# Editing a minibinder against a Lactococcus DUF4286 protein

The target is a DUF4286 family protein from Lactococcus.

Target sequence: MKKYLVSFEHSNETNNQLHVQLRSKLENLSHNSWIQLFPNSVVIKTDVKSIDDLYSELLPEAEQLRLFIAEFVDIKTNEPRANLMLDKYDY

Starting binder sequence: GEAERKKRRRLRWSEKFNEVTQNFDGLGEFVAQLEREAEEIKGDPDDVAKMKHMIEQLLVHIEEAEKTAGPDLLARLAEARRALKALLAQ

The predicted pose of the binder on its target:
């Protein structure tokens, strides 16, 4: 499986439903491995083979929000809650 | 149908998880919602696993917040933690 970080613009009244749809898609693509690091940042482990394929899986929501997708091997944070979750789910 | 209801439920979980992990307003209400929905999803192992995964992450947020919470918030967190652990044991 590959590890991806998806970060997207902050939620507001106009885009809240897009956020919910996007998160639900990321959760469904993970094998119960998703972690919300911050309100607008999610990591997953998934069988999706590339950033381009992941972006395609997140359409049409992904083209309606500003977002970043990064594939990563290692990740570092100073947030204690995020560290606990990264350790628990073997990132 | 069943597939649409399942999708809508998972969307509500994602929305509520995001809301309650920001400031814990509505945490008790969300736990009560999960308690009601746990019975509805008993026959769907995939939904049960997804609910349990979300509860596990919610518990991490709660337990971390308990380290610095004032008395009123601490009481709410402790009550929610007990209820959520009971759901995991099912």
């Amino acid at each position: 499986m590959k590890k991806y970080l998806v970060s997207f613009e902050h939620s507001n009244e106009t885009n809240n439903q897009l956020h919910v749809q996007l998160r639900s898609k990321l959760e469904n693509l993970s094998h119960n491995s998703w972690i919300q690091l911050f309100p607008n940042s999610v990591v997953i482990k998934t069988d999706v083979k590339s950033i381009d394929d992941l972006y395609s899986e997140l359409l049409p929501e992904a083209e309606q929000l500003r977002l970043f997708i990064a594939e990563f091997v290692d990740i570092k944070t100073n947030e204690p809650r995020a560290n606990l979750m990264l350790d628990k789910y073997d990132y | 149908g069943e597939a649409e209801r399942k999708k809508r439920r998972r969307l509500r979980w994602s929305e509520k998880f995001n809301e309650v992990t920001q400031n814990f307003d509505g945490l008790g209400e969300f736990v009560a919602q999960l308690e009601r929905e746990a019975e509805e999803i008993k026959g769907d192992p995939d939904d049960v696993a997804k609910m349990k995964h979300m509860i596990e992450q919610l518990l991490v947020h709660i337990e971390e917040a308990e380290k610095t919470a004032g008395p009123d918030l601490l009481a709410r967190l402790a009550e929610a933690r007990r209820a959520l652990k009971a759901l995991l044991a099912q």

Every structure and outcome here is computed, and none has been measured in an assay.

## E56D

Binder E56, on helix 3, lies against target K88 and hydrogen-bonds to target Y89. The E56D mutant is predicted to bind about as tightly as the starting design, which remains the baseline. The shorter acid forms a salt bridge with K88 but loses the bond to Y89, apparently an even trade.

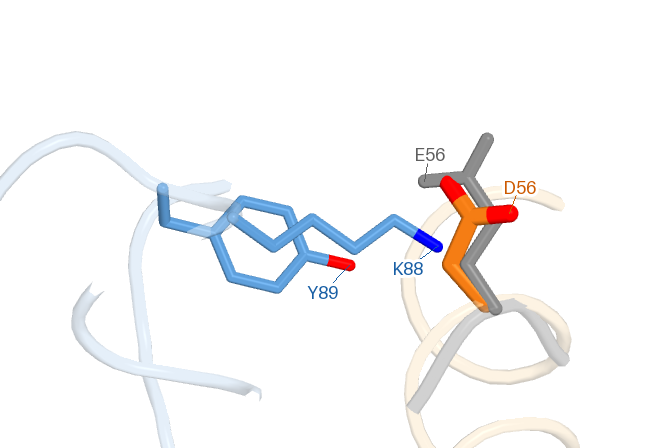
E56D beside target K88 and Y89, with the old side chain gray, the new one orange and target residues blue. The close-ups each come from a single predicted structure, whose polar contacts are dashed; the description keeps to bonds found in a majority of the models.

## N18Q

On binder helix 1, N18 rests against target R23 and hydrogen-bonds to target Q36. Lengthening it to glutamine helps predicted binding, and the mutant becomes the baseline. Q18 stays against R23 and bonds to target N16 instead, while binder M54 gains contact with target W34. The extra reach probably suits this site.

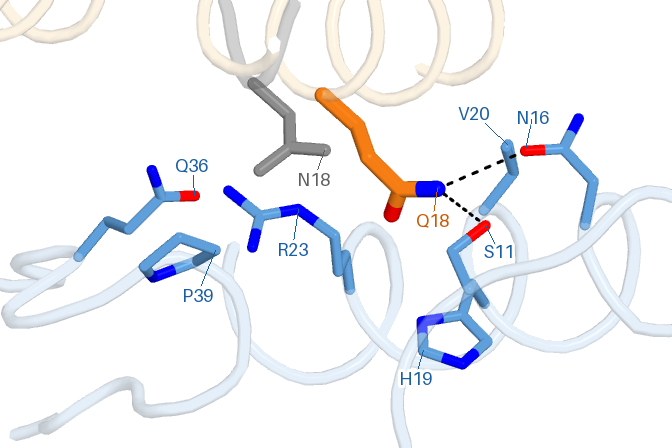
N18Q among target residues including N16, R23 and Q36.

## E56D and H61Y

In this baseline, binder E56 forms a salt bridge with target K88 and a hydrogen bond with target Y89, while binder H61 only grazes target Q36 and R81. For the double mutant, predicted affinity rises, and both edits are kept. D56 preserves both interactions. Y61 lies against R81 and hydrogen-bonds to the side chain and backbone of Q36. Since E56D alone was neutral earlier, the tyrosine's longer reach is the likelier cause.

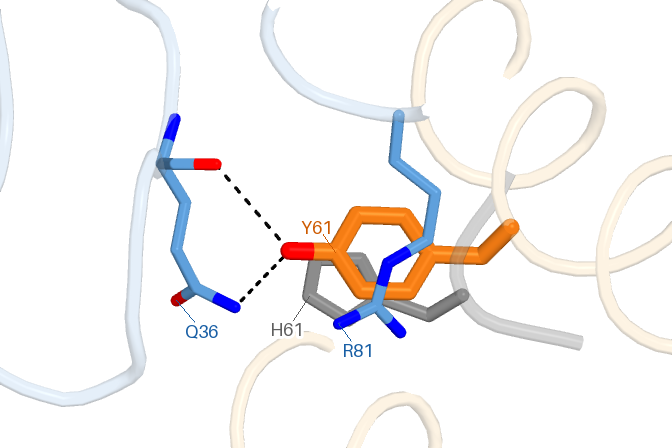
H61Y with target Q36 and R81.

## F17V

The ring of binder F17 sits against target W34 and Q36. Checked in silico, F17V looks like a downgrade and is set aside. Valine only brushes these residues and target R23, and binder Q18 shifts a hydrogen bond from R23 to target N16. The small side chain probably cannot cover the surface that the ring does.

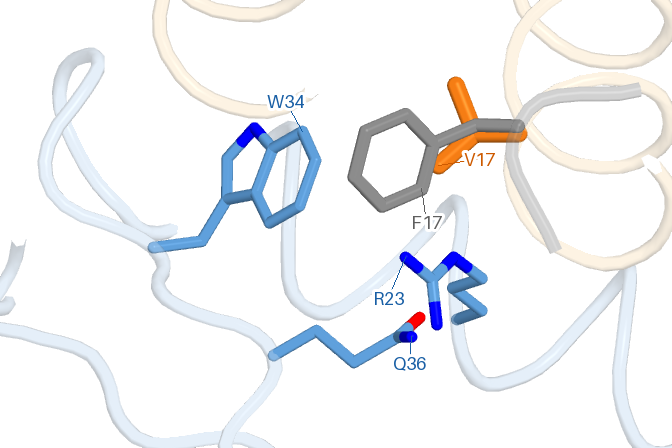
F17V with target R23, W34 and Q36.

## A49D

Binder A49, on helix 3, makes only glancing contact with target N32. The prediction flags A49D as making little difference to affinity, so the baseline stands. Aspartate is just as loosely engaged, suggesting a peripheral position where the charge finds no partner.

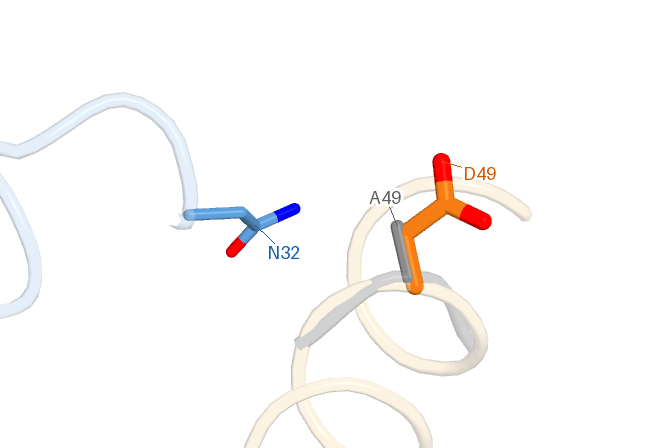
A49D with target N32.

## F17L

This edit puts leucine in place of the binder ring that covers target W34 and Q36. With F17L installed, the design is expected to be a far inferior binder, and F17 stays. The complex cannot be modelled with confidence, so no new contacts can be assigned. Taken with F17V, the result suggests that hydrophobicity is insufficient without the ring's size or flat shape.

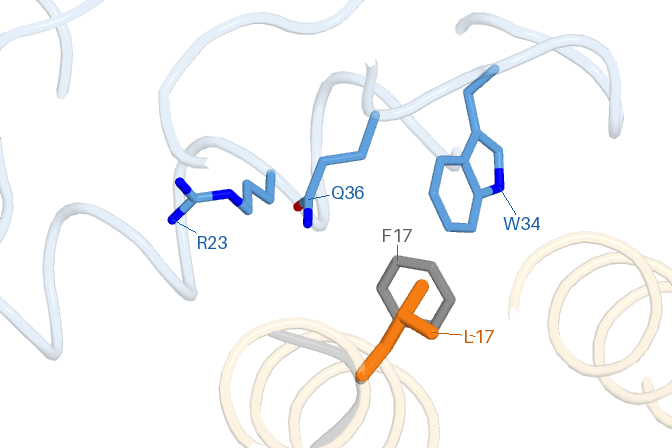
F17L with target R23, W34 and Q36.

## L11E

Binder L11, on helix 1, touches target V20 and Q21. The L11E mutant is predicted to bind more tightly than the baseline and replaces it. E11 retains only the V20 contact, but hydrogen bonds reorganize along the helix: binder S14 gains target R23, binder E15 gains target N16, and binder Q18 leaves R23 for the backbone of target P39. The benefit may lie in this rearrangement, since the glutamate forms no salt bridge with the target.

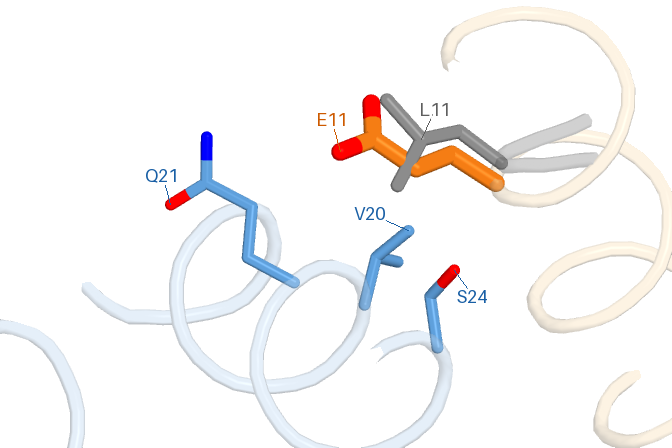
L11E with target V20, Q21 and S24.

## E15Q

Binder E15 hydrogen-bonds to target N16 and leans on target V20. Exchanging the acid for its amide leaves predicted binding about the same, and the edit is not kept. Q15 holds the V20 contact without the N16 bond, which suggests that this bond contributes little.

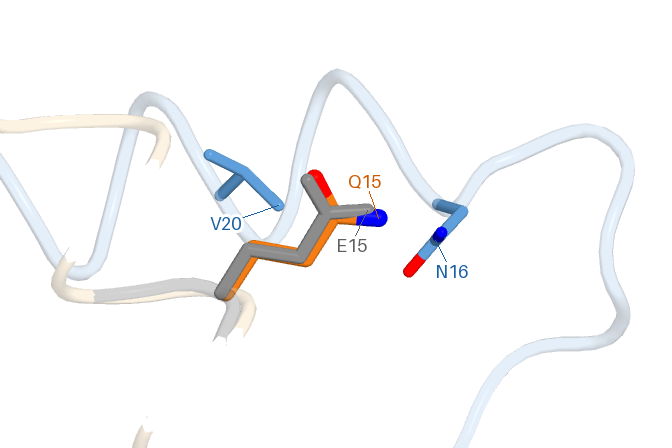
E15Q with target N16 and V20.

## H53I

Binder H53, on helix 3, nestles among target N32, S33, W34 and Y89, hydrogen-bonding to Y89 and to the backbone at N32 and W34. For the H53I mutant, computed affinity falls steeply, and histidine is retained. Isoleucine still touches N32, S33 and Y89, but its side chain cannot hydrogen-bond. Losing those polar links probably outweighs the bonds gained elsewhere, such as one from binder K50 to target N32.

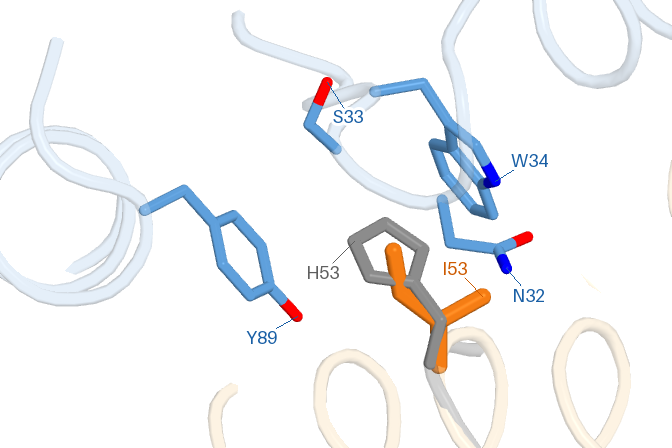
H53I with target N32, S33, W34 and Y89.

## E11R and H53Q

Binder E11 touches target V20, and binder H53 links the target backbone at N32 and W34 to target Y89. In silico, the pair of edits looks like a major downgrade, and neither is adopted. R11 contacts target V20 and Q21. Q53 hydrogen-bonds to W34 but not to N32 or Y89. An amide may replace the histidine ring only partly, though the charge reversal at binder position 11 could also be responsible.

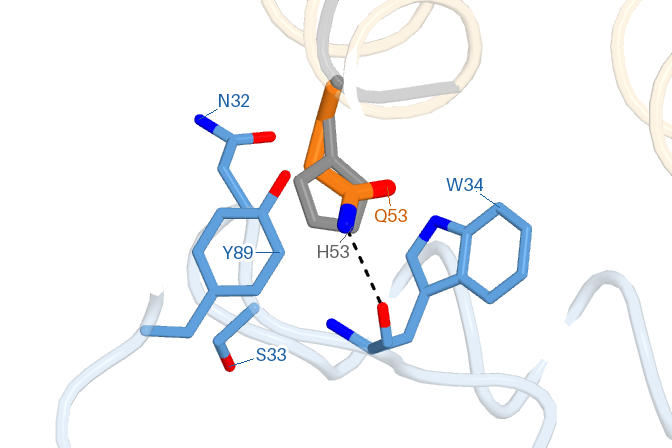
H53Q with target N32, S33, W34 and Y89.

## E11S and S14Y

Binder E11 rests on target V20, and one turn along the helix S14 hydrogen-bonds to target R23 and E27. This mutant is flagged for a large predicted loss of affinity and is dropped. S11 scarcely reaches V20, while Y14 spreads over target V20, R23, S24 and E27, bonding only to E27. Binder H53 and D56 both lose their bonds to target Y89. The bulky ring may shift the binder's seating, but the two edits cannot be separated here.

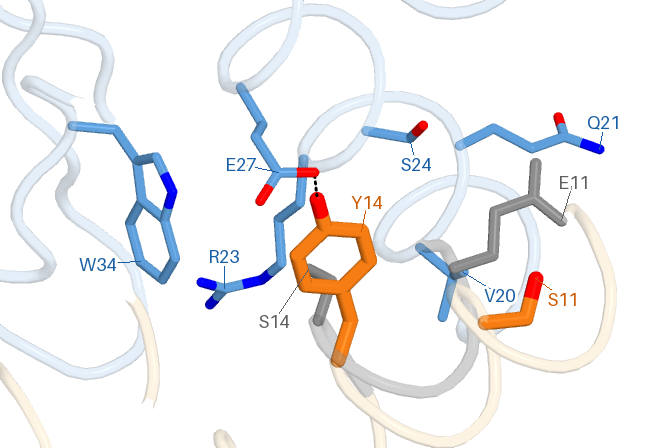
S14Y and E11S with target residues including V20, R23, S24 and E27.

## H53D and Q57V

Binder H53 bonds to the target backbone at N32 and W34. Binder Q57 does so at W34 and Q36, while lying against target W34, I35 and M85. With H53D and Q57V installed, the design is expected to be an inferior binder, so the baseline holds. D53 touches only N32, and V57 only W34 and M85. The missing backbone bonds are a plausible cause, although the contacts do not explain why the loss is milder than for H53I alone.

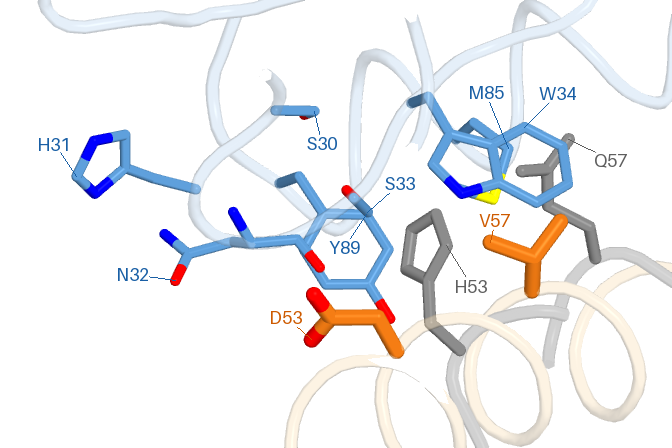
H53D and Q57V with target residues including N32, W34, M85 and Y89.

## S14E and T21S

On binder helix 1, S14 hydrogen-bonds to target R23 and E27, and T21 to target Q36. The modelled complex with this double mutant is far weaker than the baseline's, and both edits are discarded. S21 keeps the Q36 bond and adds one from its backbone to target R81, whereas E14 brings a negative charge close to E27. Repulsion is a reasonable suspect, though neither edit is isolated and binder Y61 also loses a bond to Q36.

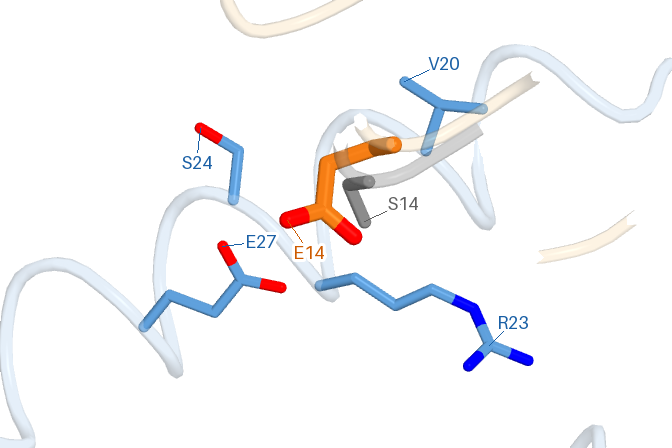
S14E with target V20, R23, S24 and E27.

## Q18L, Q33E and K50A

Binder Q18 lies against target R23 and bonds to the backbone of target P39. Binder Q33, on helix 2, has no lasting target contact, and binder K50 skims target E27, N28 and N32. Together the edits help predicted binding, and all three enter the baseline. L18 fits against R23 and P39, E33 remains unengaged, and A50 just brushes N32. Leucine may suit the proline ring and the arginine's hydrocarbon stem, but removing the lysine or making the binder more negative could also contribute.

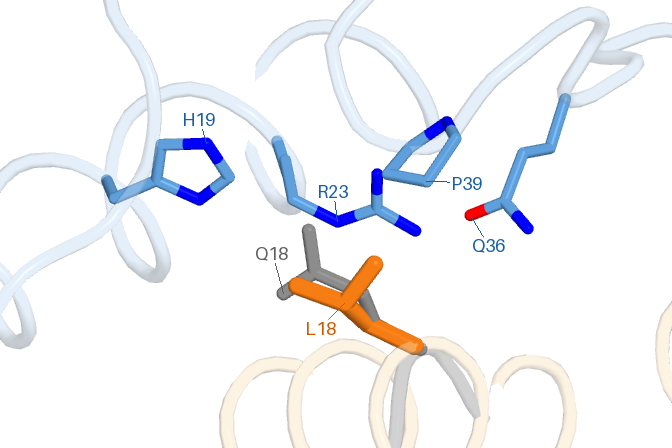
Q18L with target H19, R23, Q36 and P39.

## E11S

Binder E11, still against target V20, now changes to serine on its own. For this mutant, predicted affinity falls, and glutamate stays. S11 makes only faint contact with target V20 and S24. Binder S14 loses its bond to target R23, and binder E15 switches from target N16 to Q17. Bonds that arrived with L11E thus disappear, supporting the idea that glutamate helps position its neighbours.

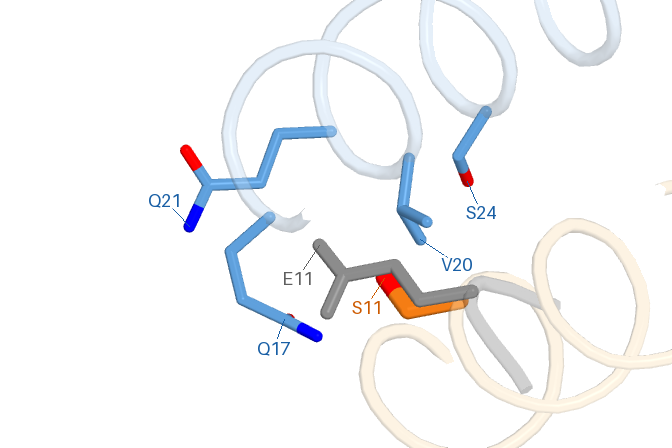
E11S with target Q17, V20, Q21 and S24.

## R10G and Q57A

Binder R10 hydrogen-bonds to target N28, and binder Q57 to the target backbone at W34 and Q36. Checked computationally, the double mutant looks like a downgrade and is not carried forward. G10 merely grazes target S24 and E27, and A57 touches only target M85. Both edits remove hydrogen bonds, and glycine tends to loosen helices, so either could account for the loss.

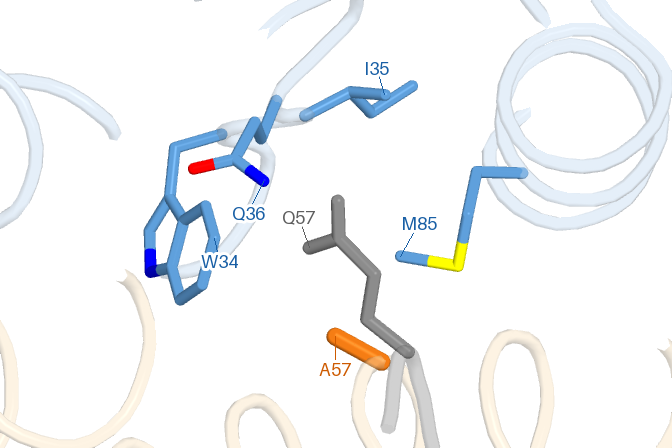
Q57A with target W34, I35, Q36 and M85.

## Q57V

Here the only residue edited is binder Q57, which bonds to the target backbone and contacts target W34, I35 and M85. The prediction flags a loss of affinity, and the baseline is unchanged. Valine keeps only M85, and nearby binder H53 loses its bond to target Y89 and binder D56 its salt bridge to target K88. Like alanine, valine probably lacks the length and polar tip needed to engage the target's strand.

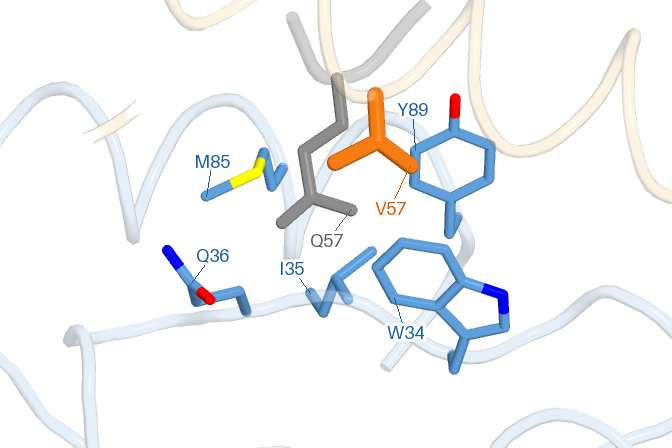
Q57V with target W34, I35, Q36, M85 and Y89.

## K7L and T21S

Binder K7, on helix 1, has no persistent target contact, while binder T21 hydrogen-bonds to target Q36. With both edits installed, the design is expected to bind far more weakly, and neither is kept. No reliable bound arrangement emerges, so contacts cannot explain the result. T21S appears in two strongly disfavored mutants, but without a test on its own its role is uncertain.

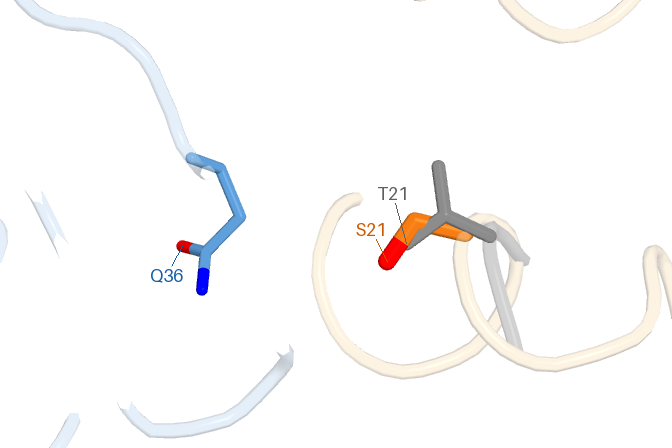
T21S with target Q36.

## S14E

Binder S14 bridges target R23 and E27 with hydrogen bonds and touches target S24. The S14E mutant is predicted to bind far less tightly than the baseline and is rejected. E14 forms a salt bridge with R23 but also sits near the like charge of E27, and binder Q57 loses contact with target I35. Repulsion and added bulk probably outweigh the new ion pair. This edit could therefore suffice to explain the earlier loss with S14E and T21S.

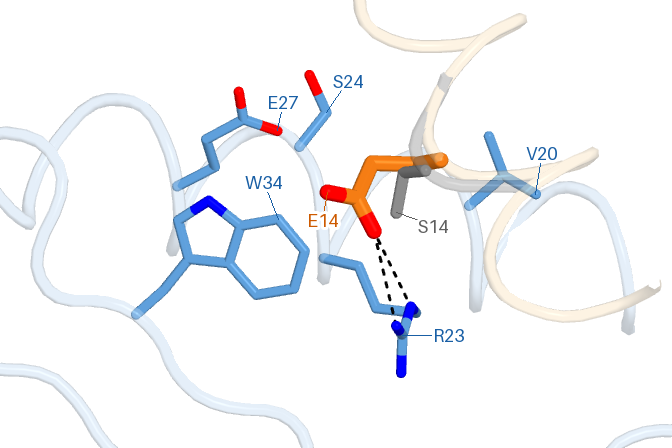
S14E with target V20, R23, S24, E27 and W34.

## The final design

The best design carries L11E, N18L (by way of glutamine), Q33E, K50A, E56D and H61Y. It is predicted to bind far better than the starting design, and its interface is modelled with confidence.

Final binder sequence: GEAERKKRRRERWSEKFLEVTQNFDGLGEFVAELEREAEEIKGDPDDVAAMKHMIDQLLVYIEEAEKTAGPDLLARLAEARRALKALLAQ

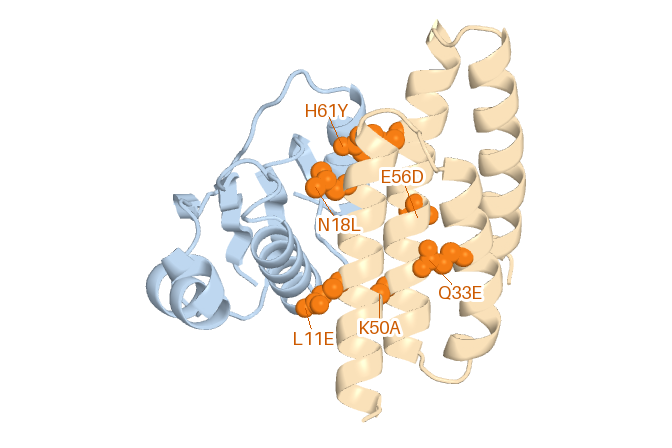
The whole final complex, with the target pale blue, the binder pale orange and side chains that differ from the start as orange spheres.

## What this target wants from a binder

The predictions favor a binder whose helices 1 and 3 converge on the target segment from N32 to Q36. On helix 3, they favor side chains that hydrogen-bond to this segment's backbone while packing against nearby residues: histidine at 53, glutamine at 57 and probably tyrosine at 61. Either acid serves at 56, beside target K88.

On binder helix 1, they favor phenylalanine at 17 against target W34, a small hydroxyl side chain at 14 between target R23 and E27, and glutamate over leucine or serine at 11. Position 18 does better with glutamine than asparagine, and the best design has leucine there, although that edit arrives with two others. Threonine is the safer choice at 21, while A49D and E15Q make little difference.

The predictions disfavor aliphatic replacements at binder positions 17, 53 and 57, and an acid or probably a bulky ring at 14. A new contact or salt bridge is best judged together with the charges around it and the hydrogen bonds it displaces.